Designing a minibinder against Lentzea immunity protein 7

A tryptophan in a loop is the landmark of this site on Lentzea immunity protein 7, with an arginine nearby and an acidic helix alongside. Everything here is computed from modeled structures, so read each change in binding as a prediction, not a measurement.

Target (possibly one domain of the protein): MPEQPSPHRQKHRQMQWSIGVLGDFVWMNLPEARPFLAERIAAEVEEAIDHDRELQPIQPMDTARDVLWYPLIQPALDAEPMDEEWVTRLLRIVREAWELEPPPWEDTRYGLRVYVLENLDVPDYLPIVERLDPALHAVIRNVIGS

Starting binder, 82 residues: GISEENIDRFEKVIELLKDPNPDKDEVLSILLEAAEDIKENKSGASAQAIQVGFISVAVRKLGVDPENKKAQEILAIIKKFN

Folding the sequences together gives this model.
Amino acid sequence: MPEQPSPHRQKHRQMQWSIGVLGDFVWMNLPEARPFLAERIAAEVEEAIDHDRELQPIQPMDTARDVLWYPLIQPALDAEPMDEEWVTRLLRIVREAWELEPPPWEDTRYGLRVYVLENLDVPDYLPIVERLDPALHAVIRNVIGS
Amino acid sequence: GISEENIDRFEKVIELLKDPNPDKDEVLSILLEAAEDIKENKSGASAQAIQVGFISVAVRKLGVDPENKKAQEILAIIKKFN
């Protein structure tokens, strides 16, 4: 059997091979996101191989931007006709993700704030959020102000 | 989490791929072992996603013939986890 690395090295290796708490939540609860999360994983793996670098964990900002907002939430809000059931489900995922308890080095709320909540806080989208998920609307008001 | 054995395999693959002309059969054999480990170990879906992503990229980077039987076997195994 190969020699086992030390416990500290094992923790570091496990962290490198992580999609994080937000990534795990999205993967498990929003199957439609899996192709986009898989693309983000592939990009990180490609970077590690091509540049002889350690694999870096998928950060909450990457997930919020590249998996949730641009490929799923924004297109759902912009669709005509808008699929209200789908949008409601996406908003619920965001609200539930806001309540995750990640470790201190994973700033899930910052990623969600910058790439989801602030983007929802515009005239075209905010009334939709208020109607379909009043609890998330309240979070946006409290976090971003108004 | 990912098994320590698979992390070892993936790190070995990264090392082998530093060679501009890697031993494709050696890399594919390691990737097949890794794919079988995923199938046998009932790790969580997100741990599967990372490993599947690595194997997919590594097979593509090898540039093997699409008809390569070992590559096809590897890809068939991991396709079940997407």

Binder helices 1 and 3 meet at target W17, against which I2, I7, F10, I50 and F54 all pack. Acidic residues on helix 1 pair with target R13, while R60 and K61 on helix 3 face the acidic helix. Each variant is compared with the baseline, meaning the best design so far, and all swaps are in the binder.

Variant 1. E4K with F10Q, both in helix 1, is predicted to weaken binding. E4's salt bridge to target R13 and hydrogen bond to Q14 vanish, and binder I7 and D8 lose their contacts too. Q10 hydrogen-bonds to target W17 where F10 packed. Lysine may be unwelcome beside an arginine, but the two swaps can't be separated.

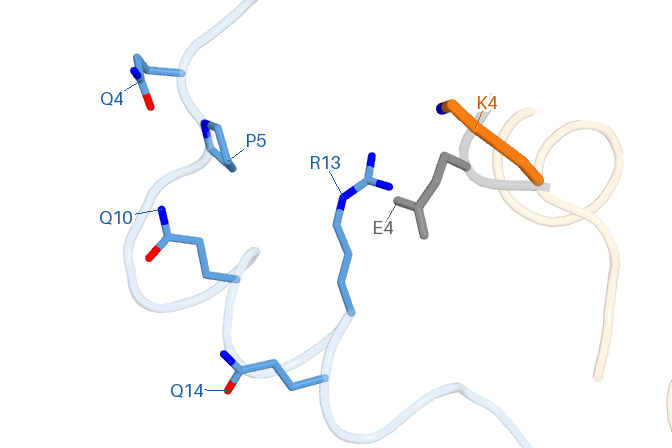
E4K near target R13 and Q14, with the old side chain gray, the new one orange and target residues blue. The close-ups each come from a single predicted structure, whose polar contacts are dashed; the text counts only contacts that most of the models share.

Variant 2. E4S with I50L leaves predicted affinity about level, so the baseline stays. S4 only grazes the target, suggesting that E4's salt bridge is dispensable. In helix 3, L50 keeps isoleucine's packing against target W17, S18 and I19 and adds L55.

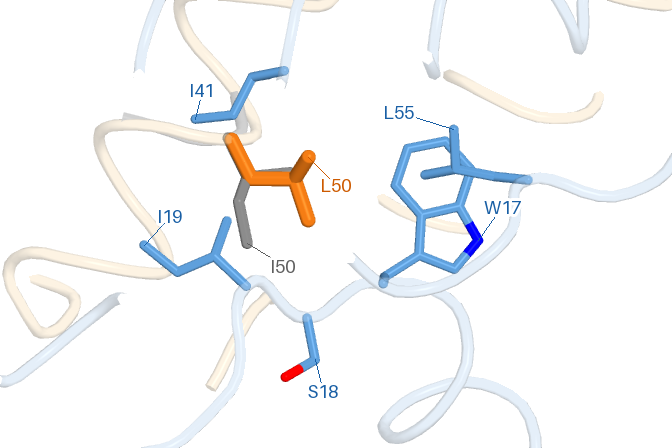
I50L among target W17, S18, I19, I41 and L55.

Variant 3. E11K with A45H is a far poorer predicted binder. In the baseline, E11 pairs with target R13, and A45 on helix 3 brushes W27 and M28. The variant can't be placed reliably on the target, so there are no new contacts to explain the drop.

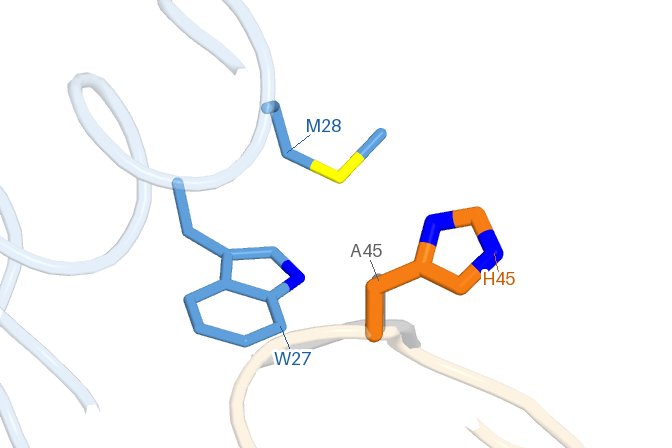
A45H beside target W27 and M28.

Variant 4. I50Y with K61R is predicted to boost binding and becomes the baseline. Y50 gives up target I19 but reaches I41, L55 and I58, and hydrogen-bonds to the Q56 backbone. R61 keeps the salt bridge to target D50, loses E46 and packs against I49. A large ring plausibly fills this hydrophobic patch better, though either swap could contribute.

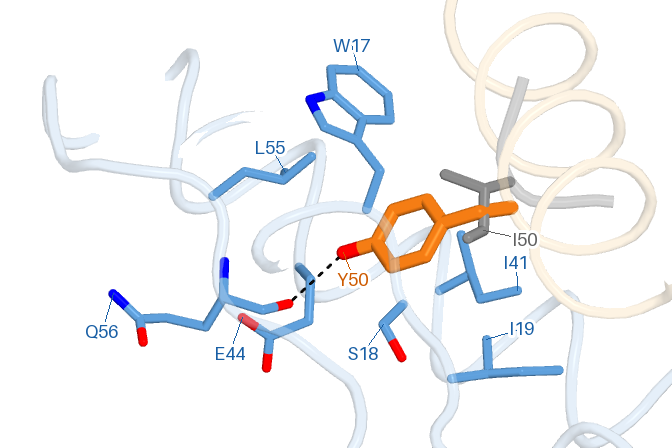
I50Y with target W17, I41, L55 and Q56.

Variant 5. With S46Q and R60L, predicted affinity falls sharply. Q46, on helix 3, keeps serine's backbone hydrogen bond with target D24 and adds a hydrogen bond to S18. L60 loses arginine's salt bridge, here to target E39, and finds no replacement. The lost charge pair or the longer side chain at 46 could be responsible.

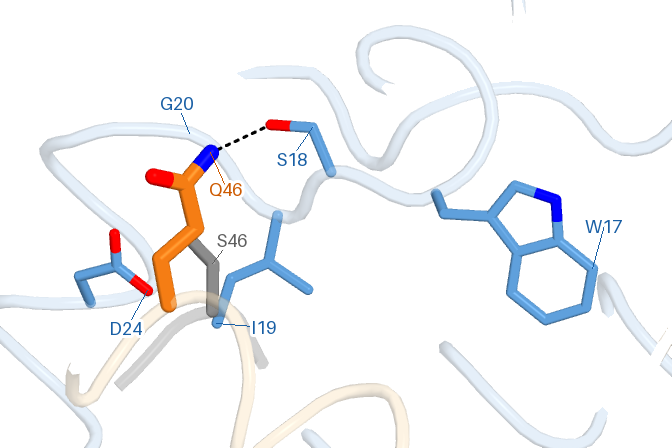
S46Q near target S18 and D24.

Variant 6. S46E with F81Y is predicted to diminish binding. The new glutamate loses the backbone hydrogen bond with target D24 and hardly touches it. Near the binder's C-terminus, Y81 only skims target W27 and R34, as F81 did, which makes position 46 the likelier cause.

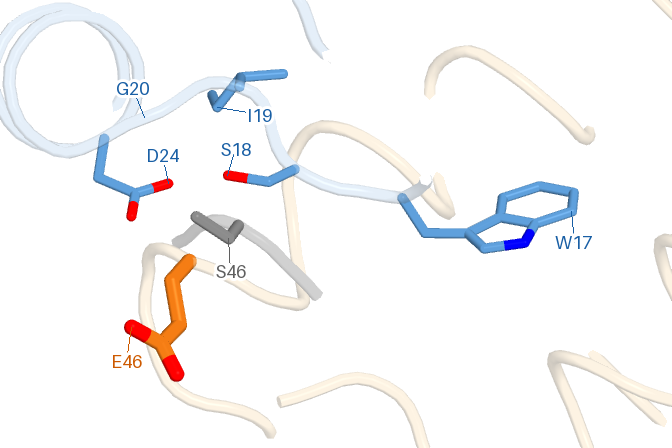
S46E near target I19, G20 and D24.

Variant 7. I7T with S46R scores far below the baseline in predicted binding. T7 retains the packing against target R13 and W17, and R46 even forms a salt bridge with D24. However, binder I2 and Y50 lose hydrogen bonds to target Q14 and Q56. Long side chains of any charge may fit poorly at 46, though each has come with a second swap.

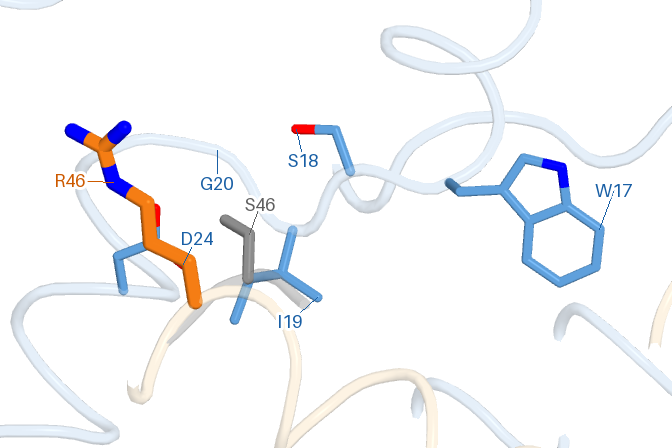
R46, from the S46R swap, beside target G20 and D24.

Variant 8. S46D with Q51L is predicted to strengthen binding greatly, and both swaps are carried forward. D46 trades the bond with target D24 for one to the I19 backbone. Binder E11, A45 and A49 gain packing against target W17, W27 and I19 respectively, while Y50 loses its bond to Q56. Neither residue at 51 makes steady contact, so any benefit from leucine is probably indirect, perhaps through steadying helix 3.

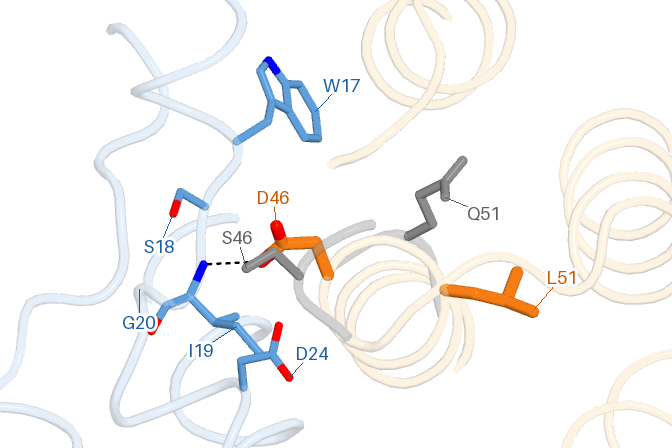
S46D and Q51L, with target W17, S18, I19, G20 and D24.

Variant 9. D46S with R61K makes little difference to predicted binding, and the baseline holds. Serine also bonds to the target I19 backbone, as well as to D24. K61 keeps the salt bridge to target D50 but loses E46 and I49. Aspartate and arginine thus look replaceable, hinting that L51 and Y50 mattered in the earlier gains.

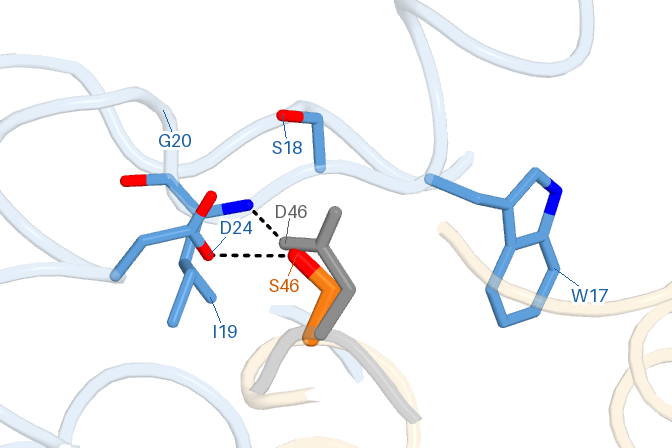
D46S near target I19 and D24.

Variant 10. V52R with G53P, in the middle of helix 3, sends predicted affinity steeply down. V52 packed against target W27 and A38, whereas R52 has no stable partner. P53 packs against A38, which glycine only grazed, but the binder now sits differently. Proline probably disrupts the helix, and arginine may suit the nonpolar spot poorly.

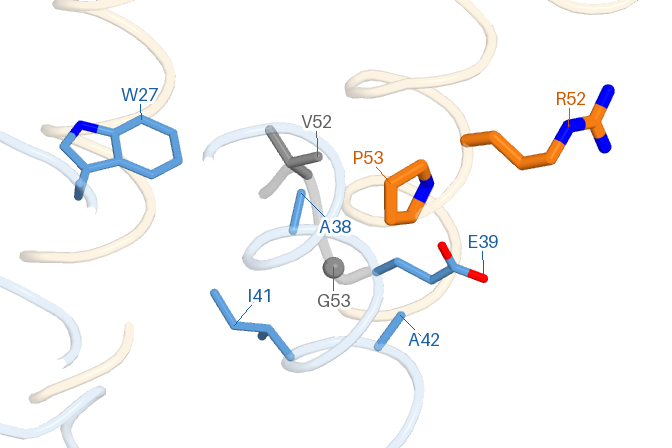
V52R and G53P facing target W27, A38, I41 and A42.

Variant 11. I7Q with A45Y has about the same predicted affinity and is not kept. Q7 still packs against target R13 and W17 and adds a hydrogen bond to the W17 backbone. Y45 touches target D24, W27 and M28, just as alanine did. There is evidently room for a ring, so bulk alone is unlikely to explain variant 3.

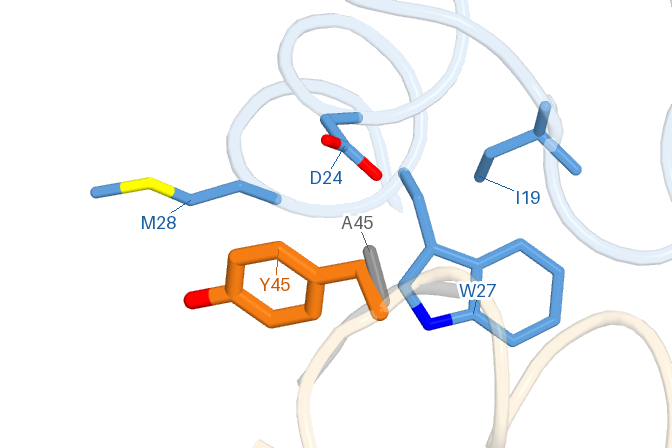
A45Y against target D24, W27 and M28.

Variant 12. Predicted binding is essentially unchanged by S56I with K79E, so neither is retained. On helix 3, I56 packs against target A38, E39 and A42, where serine made only glancing contact. Binder R60 loses its salt bridge to target E46, possibly offsetting this. Position 79, in helix 4, has no steady contact either way.

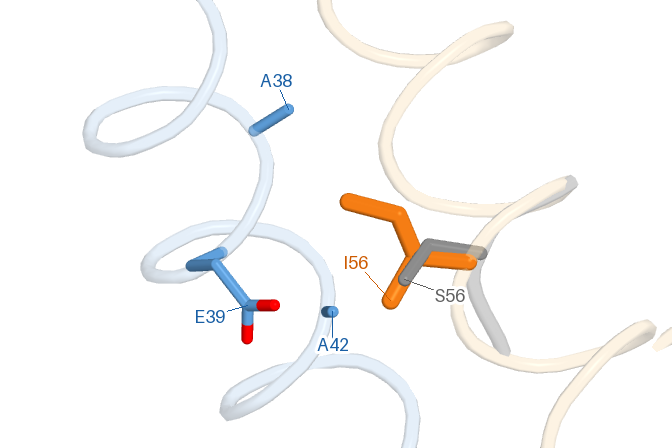
S56I over target A38, E39 and A42.

Variant 13. I2M with R60H scores level with the baseline in the model and is set aside. In the N-terminal loop, M2 keeps the packing against target W17 and adds a backbone hydrogen bond to Q14. H60 gives up salt bridges to target E39 and E46 at little apparent cost, which shifts suspicion in variant 5 toward S46Q.

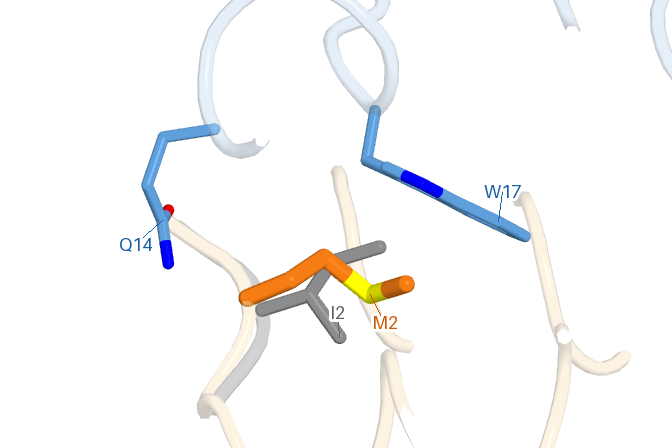
I2M beside target Q14 and W17.

Variant 14. Y50R with R61V is predicted to weaken binding severely. Y50 packed against target W17, S18, I19, I41 and L55, and R61 paired with E46 and D50. No dependable binding mode emerges for the variant. Putting a charge in the hydrophobic patch and removing one from the acidic helix's partner are both plausible causes.

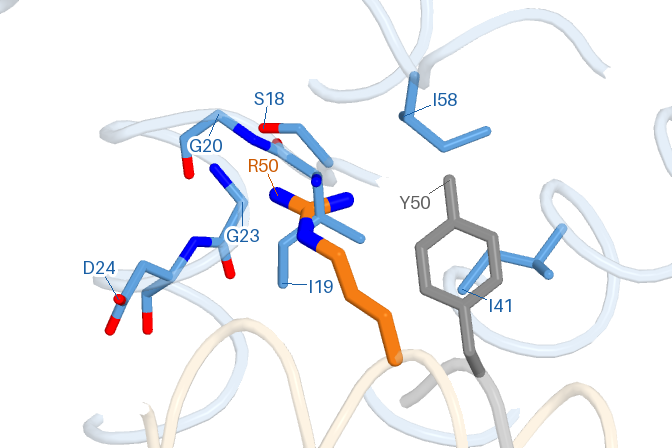
Y50R overlaid on the baseline's pose, near target S18, I19, D24 and I41.

Variant 15. I2L with F10D neither raises nor lowers predicted affinity appreciably, and the baseline remains. L2 packs against target W17 and gains a backbone hydrogen bond to Q14. D10 still touches W17, so an aromatic ring seems optional at position 10.

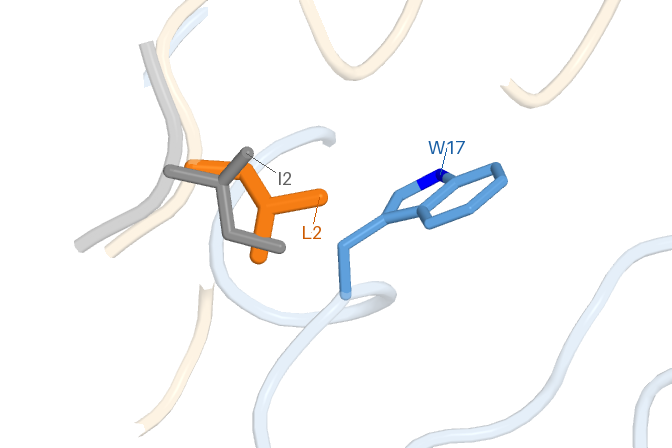
I2L next to target W17.

Variant 16. E4D with E11R is a comparable predicted binder, leaving the baseline in place. D4 keeps the salt bridge to target R13 but loses the bond to Q14. R11 still packs against target W17 and swaps attraction to R13 for repulsion, perhaps offset by a new salt bridge to E54. Charge reversal at 11 is therefore not a sufficient explanation for variant 3 either.

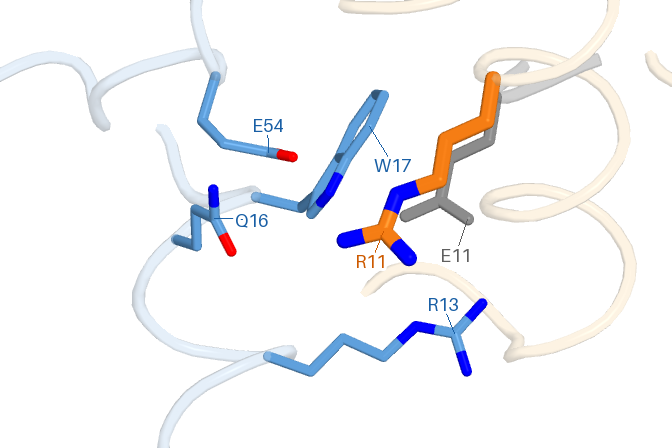
E11R among target R13, W17 and E54.

Variant 17. F54N with R61P is predicted to diminish binding drastically. F54 packed against target W17 and V45, and R61 contacted E46, I49 and D50. The variant's position on the target is too uncertain to read. Losing the hydrophobic ring and introducing proline into helix 3 could each do the damage.

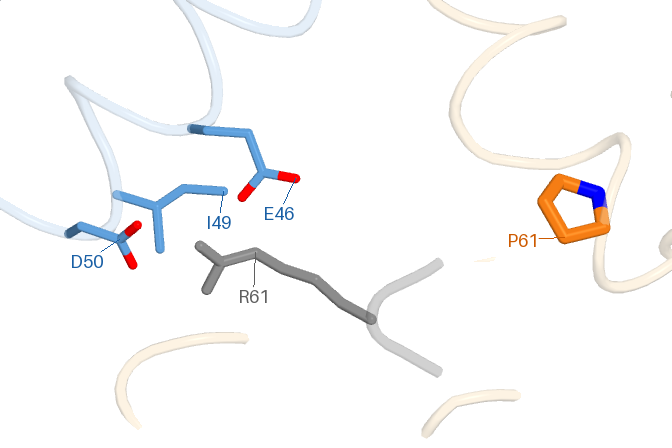
R61P overlaid on the baseline's pose, by target E46, I49 and D50.

The best design is variant 8, which carries S46D, I50Y, Q51L and K61R. It is a far better predicted binder than the start, with a confidently modeled interface.

Final binder: GISEENIDRFEKVIELLKDPNPDKDEVLSILLEAAEDIKENKSGADAQAYLVGFISVAVRRLGVDPENKKAQEILAIIKKFN

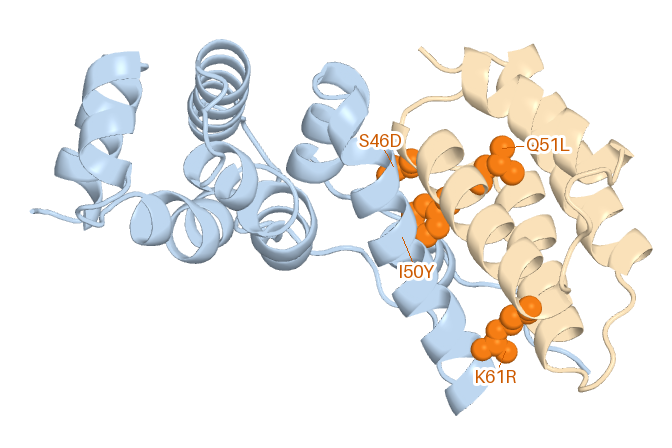
The final complex, with the target pale blue, the binder pale orange and side chains that differ from the start as orange spheres.

For this target, the predictions favor an intact helix 3 with a hydrophobic face: tyrosine at 50 against target W17, I19, I41 and L55, supported by F54, V52 and V57. They favor a short hydrogen-bonding residue, aspartate or serine, at 46 near the target I19 backbone, and arginine or lysine at 61 opposite target D50. Leucine at 51 may help without touching the target. Binder positions 2, 4, 7, 10 and 11, around target R13 and W17, each accept some substitutions, as do 45, 56 and 60.

Since swaps came in pairs, individual blame is uncertain. The predictions argue for avoiding long side chains at 46, arginine at 50 or 52, loss of the ring at 54 or the positive charge at 61, and proline in helix 3.